# A minibinder against a Simiduia META domain-containing protein

The target is a META domain-containing protein from Simiduia.

Target sequence: MNQFAKLNVAIVATTTLYACSNTGGFSDMAMNVASSYIGQYQVTEIEGEAIVADSKPELSLNDDGTLTGNTGCNNFSGKYEWVGTALSIGEMATTRKMCAPALIGQEQKILGALASVKNAKLEGLDIVLIDEHNNPLIRAAKSNE

Starting binder: PRYYFYYDGYNYYIYVRKDGRLYYRKYRRVGEIPQELDVSTFEPADEDGEEIVRKKAVYYESP

Every structure and every effect on binding described here is computed rather than measured.

## The binder's strands and loops

The first design makes Val58Ile in strand 4 of the binder. Its parent, the starting sequence, cannot be placed reliably on the target, so none of the original residues has assignable contacts. Predicted affinity is lower than the parent's. The variant cannot be placed either, which leaves the cost of the extra carbon unexplained.

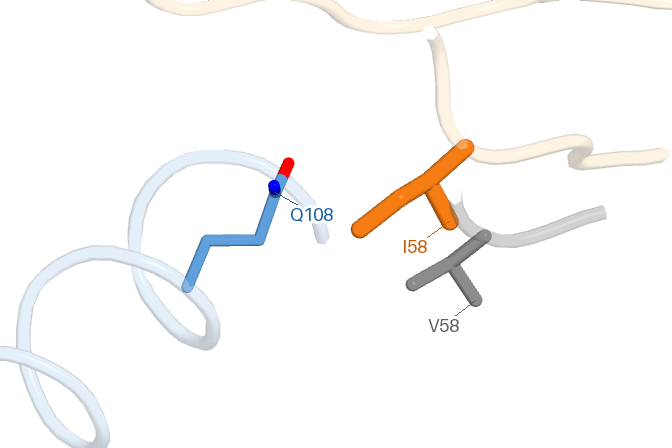
Val58Ile is shown near target Gln108, with the old side chain gray, the new one orange and target residues blue. Dashes in these pictures mark polar contacts in a single prediction; the text goes by what most predictions agree on, which may be fewer bonds.

Leu37Ile moves a side-chain branch closer to the backbone in a binder loop. The substitution is predicted to make binding worse. No dependable pose emerges to say why, and leucine stays.

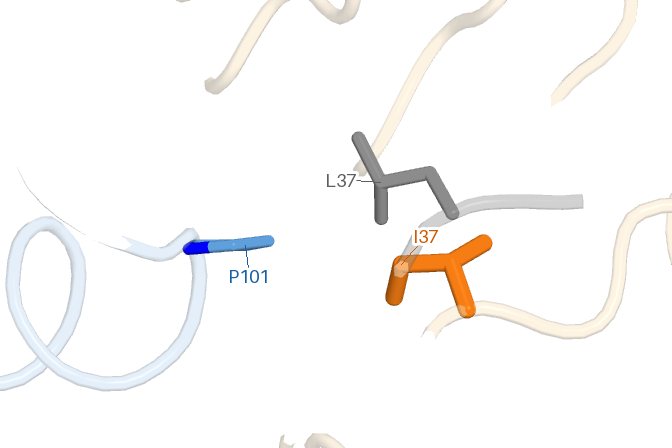
Leu37Ile is shown with target Pro101.

Tyr7Asp exchanges an aromatic ring in strand 1 for a short acid. With it, the binder is expected to hold the target less tightly. Docking remains uncertain, though aspartate's poor fit to β-strands may contribute.

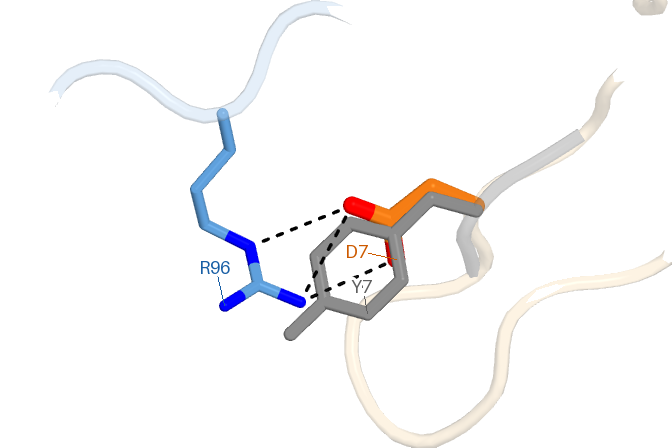
Tyr7Asp is shown in overlay with target Arg96.

Tyr60Leu puts an aliphatic side chain in place of a ring in strand 4. Computed affinity is lower than the parent's. There are no trustworthy contacts to interpret, but greasiness alone seems not to replace this tyrosine.

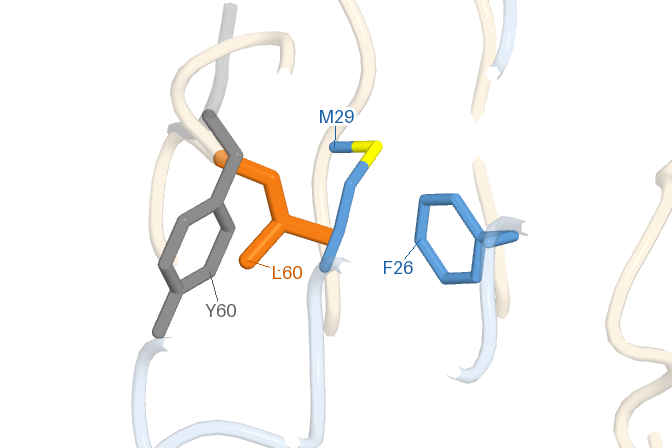
Tyr60Leu is shown in overlay with target Phe26 and Met29.

Phe5Leu + Tyr7Asp + Pro34Phe removes two rings from strand 1 and adds one to a loop. Together they are predicted to weaken binding. The complex is still unresolved, and the loss cannot be divided among them, although Tyr7Asp is unfavorable alone.

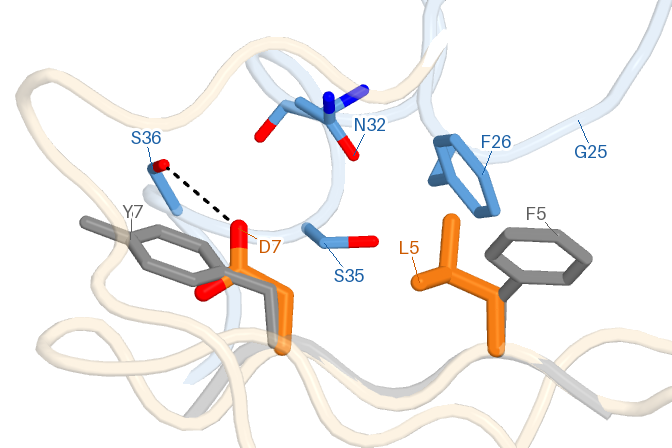
Phe5Leu and Tyr7Asp are shown in overlay with target Phe26, Asn32, Ser35 and Ser36.

Ile14Lys + Val30Thr brings a charge to strand 2 and a hydroxyl to a loop. With this pair, the modelled binder holds on less tightly. Both replace hydrophobic residues, but without a credible pose the cause stays open.

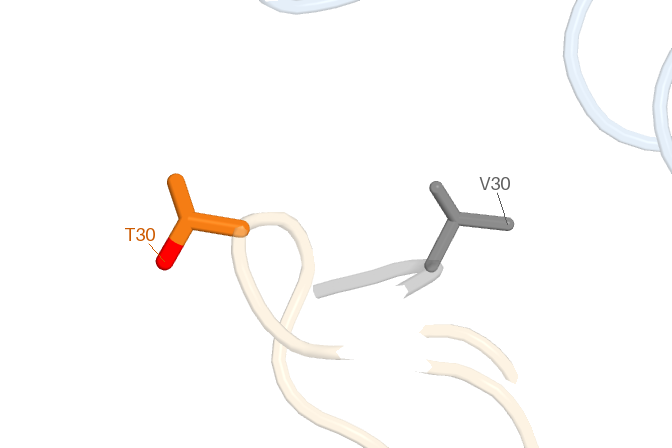
Val30Thr is shown in overlay, with no target residue near enough to draw.

Ile33Ser + Tyr60Met makes a loop residue small and polar and gives strand 4 a flexible thioether. Expected affinity falls below the parent's. The binder again finds no definite seat, and either substitution could be responsible.

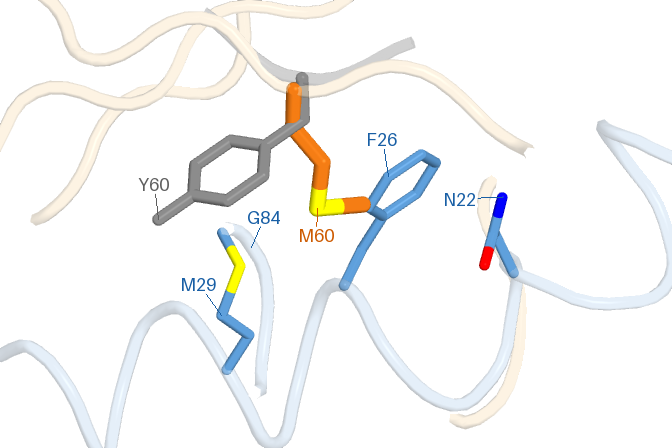
Tyr60Met is shown in overlay with target Asn22, Phe26, Met29 and Gly84.

Arg29Glu reverses a charge in a binder loop. The prediction is that it makes binding worse. An acid might be unwelcome near an acidic target surface, but the placement is too uncertain to establish that.

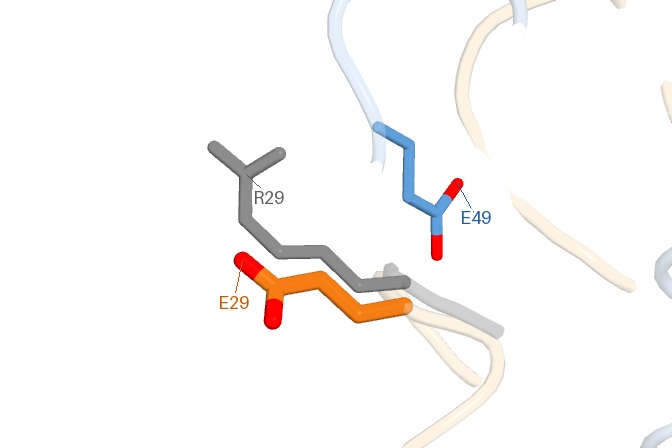
Arg29Glu is shown with target Glu49.

Tyr60Glu swaps the strand 4 tyrosine for a carboxylate. With it, the binder is predicted to bind less tightly. The pose is undefined, though this result and the leucine and methionine designs are all consistent with a preference for the ring.

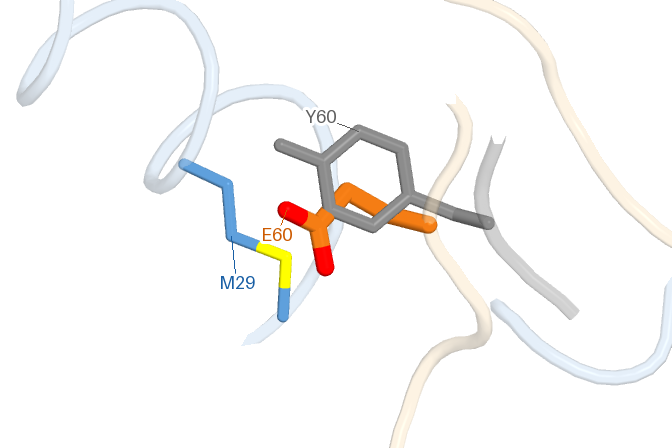
Tyr60Glu is shown in overlay with target Met29.

Arg29Lys + Gly31Ser, still on the starting sequence, keeps a loop's positive charge and gives its glycine a side chain. Predicted affinity is higher, and this design becomes the parent. The binder now has a defined pose, with Lys29 and Ser31 each grazing Glu49 in a target loop. Lysine complements that acid and serine may restrain the binder's loop, but such light contacts hardly explain the gain, and neither substitution is tested alone.

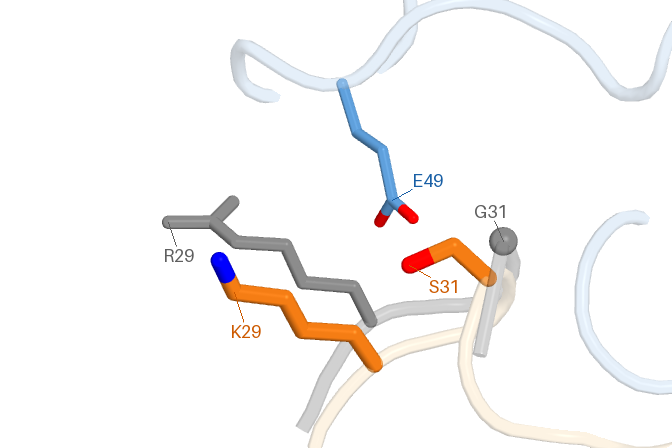
Arg29Lys + Gly31Ser is shown with target Glu49.

Tyr59Val shortens a strand 4 residue that only brushes target Arg96. It is predicted to make binding far worse, so tyrosine stays. The defined pose disappears. So faint a contact does not account for this, and the ring may instead support the binder's own structure in this parent.

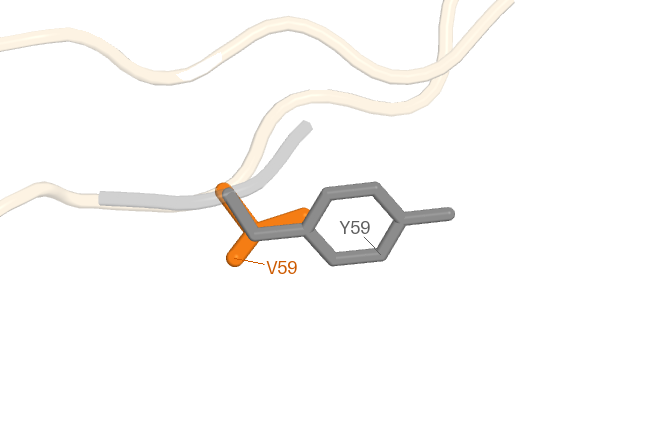
Tyr59Val is shown in overlay, with no target residue within drawing distance.

## The target's helical stretch and acidic loop

Val30Asn changes a binder loop residue that rests against Ala102, Gly105 and Gln106 in the target's helical stretch. With it, the binder is expected to bind more tightly, and the substitution is carried forward. Asn30 hydrogen-bonds through its backbone to target Glu49, and it both touches Ala102 and bonds to that residue's backbone.

The surroundings shift too. Binder Tyr12 gains packing and a hydrogen bond with Glu49, and binder Val58 meets target Gln108, while Gln108 loses its bond to the backbone of binder Phe5 and its packing with binder Tyr7. Better anchoring around Glu49 plausibly outweighs these losses.

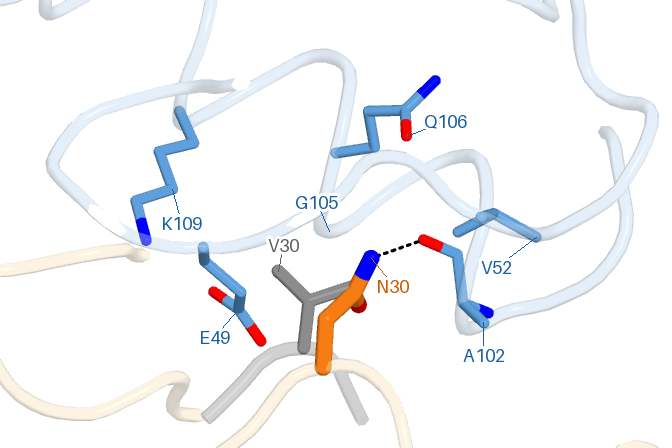
Val30Asn is shown with target Glu49, Ala102, Gly105, Gln106 and their neighbors.

Tyr12Ile replaces a strand 2 residue that hydrogen-bonds to target Glu49 and lies against Glu49, Gly105 and Lys109. Computed affinity is higher, making this the new parent. Ile12 keeps Gly105 and Lys109 but gives up Glu49, and binder Asn30 loses its hold on Ala102. Meanwhile binder Tyr7 gains a hydrogen bond and packing with target Glu47 and returns to Gln108. A compact hydrophobe suits the surface formed by a glycine and a lysine's aliphatic stem, and it may let the neighboring strand settle closer.

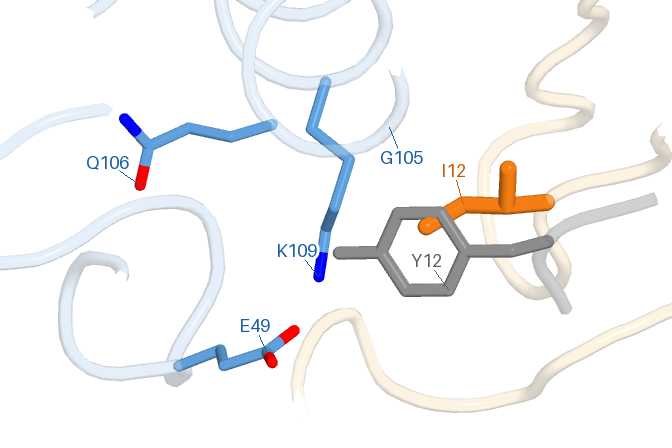
Tyr12Ile is shown with target Glu49, Gly105, Gln106 and Lys109.

Tyr7Ile makes the same exchange in strand 1, where the tyrosine bonds to target Glu47 and lies along Glu47, Gln108 and Lys109. It is predicted to make binding far worse and is not kept. The binder can no longer be placed with confidence. Isoleucine has neither the reach nor the hydroxyl, so this site probably needs a ring that spans long side chains and ends in a hydrogen-bond donor. Aspartate, tried earlier, also lacks those features.

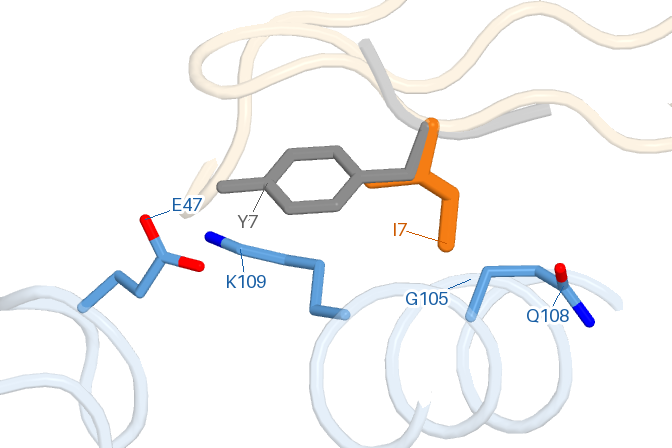
Tyr7Ile is shown in overlay with target Glu47, Gly105, Gln108 and Lys109.

## The patch at target Pro101 and Ala102

Ile33Pro alters a binder loop residue that sits against target Pro101 and Ala102. With proline, the modelled binder holds the target far less tightly, and the parent stands. No reliable pose survives. Proline restricts the backbone and removes its amide hydrogen, which may distort the loop as well as withdraw packing surface.

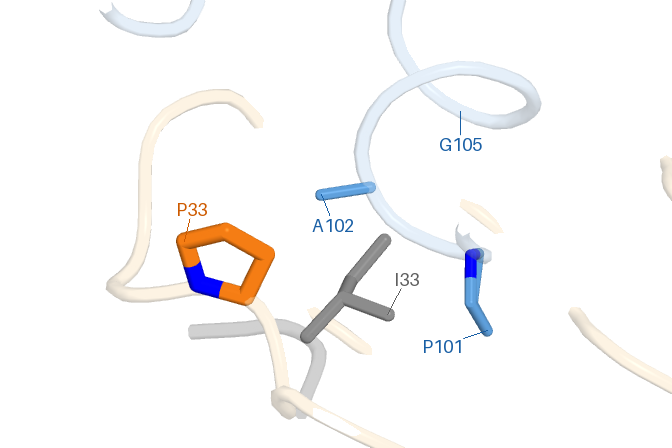
Ile33Pro is shown in overlay with target Pro101, Ala102 and Gly105.

Ile33Met offers the same Pro101 and Ala102 patch a longer, unbranched side chain. Predicted affinity is higher than the parent's, and methionine is carried forward. Met33 touches the same partners, while binder Asn30 gains packing with target Ala102 and Lys109 and loses a hydrogen bond to the Gln106 backbone. Binder Phe5 leaves Pro101, and binder Arg28 no longer holds its positive charge close to Lys109. A flexible hydrophobe may let the loop relax and ease that repulsion, which would also fit the result with rigid proline.

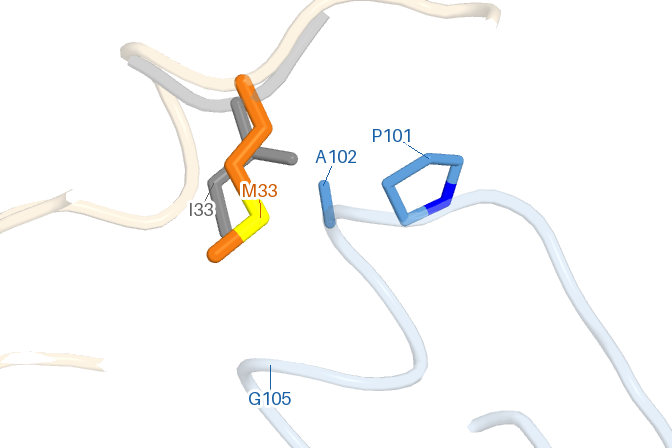
Ile33Met is shown with target Pro101, Ala102 and Gly105.

## The contacts at target Glu49 and Arg96

Asn30Val + Val58Ile + Tyr59Val changes the loop and strand 4 together. In the parent, Asn30 bonds through its backbone to target Glu49 and touches Ala102, Gly105, Gln106 and Lys109. Val58 rests on target Gln108, and Tyr59 by now packs against and hydrogen-bonds to target Arg96. The combination is predicted to make binding better, and it is kept.

Val30 retains the backbone bond and lies against Glu49, Ala102, Gly105 and Gln106. Ile58 now packs against Arg96, which Val59 only skims. Binder Lys29 gains packing with Glu49, the Ser31 backbone bonds to that same glutamate, and Met33 reaches Gly105, while binder Arg28 loses a backbone bond to Lys109.

Each of these changes runs against an earlier prediction: Val58Ile alone is worse, Tyr59Val alone is far worse, and asparagine is preferred to valine at position 30. Perhaps Ile58 takes over at Arg96 while the loop closes on Glu49. The parent has also changed, however, and no single substitution can take the credit.

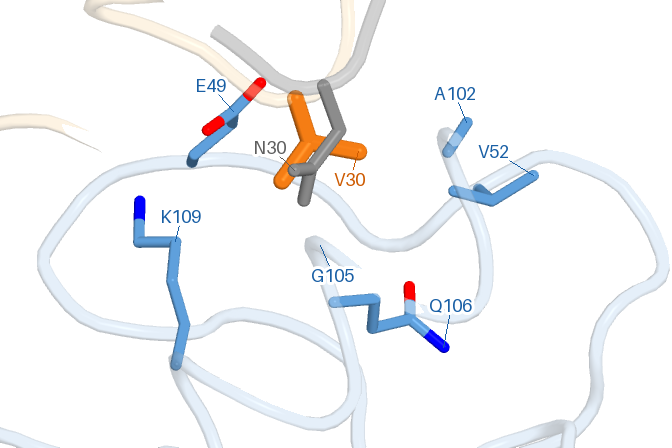
Asn30Val is shown with target Glu49, Val52, Ala102, Gly105, Gln106 and Lys109.

## The interface as a whole

That last design is the best overall, with a confidently modelled interface and predicted binding far better than the start's. It carries Tyr12Ile + Arg29Lys + Gly31Ser + Ile33Met + Val58Ile + Tyr59Val, with position 30 back at its original valine.

Final binder: PRYYFYYDGYNIYIYVRKDGRLYYRKYRKVSEMPQELDVSTFEPADEDGEEIVRKKAIVYESP

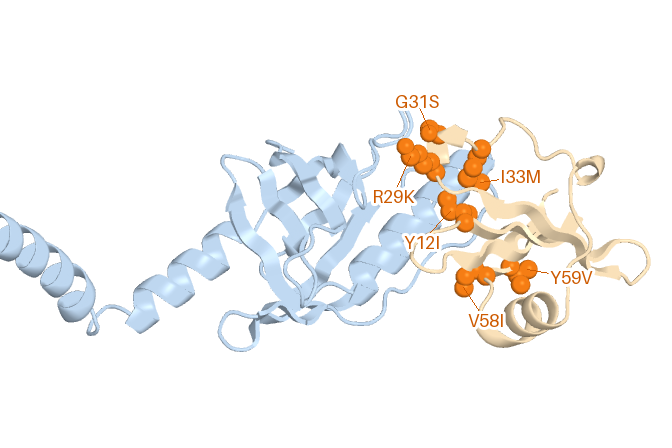
The final complex is shown with the target pale blue, the binder pale orange and the side chains that differ from the start as orange spheres.

The predictions favor a binder that covers the target's helical stretch from Pro101 to Lys109 with nonpolar surface and hydrogen-bonds to the acids beside it. On the binder, that means a compact hydrophobe at 12 over Gly105 and Lys109, a flexible one at 33 over Pro101 and Ala102, and Leu37 against Pro101. Binder residues 29 to 31 gather around target Glu49: lysine packs against it, the backbone at 30 and 31 bonds to it, and the serine side chain bonds to it as well. Position 30 accepts valine or asparagine, depending on its surroundings.

The models also favor aromatics on strands 1 and 4. Binder Phe5 covers target Met98, Ile104 and Gln108, and binder Tyr7 reaches across Gln108 and Lys109 to bond with Glu47. Binder Tyr60 lies on target Arg96, Met98 and Ile104 while bonding to Glu107 and Gln108, with the binder's Ile58 adding packing at Arg96.

The predictions argue against replacing Tyr7 or Tyr60, putting proline at 33 or placing an acid at 29, although the tests at 29 and 60 come from designs without a settled pose. They also disfavor trimming Tyr59 on its own, a change that is accepted only alongside other substitutions in a later parent.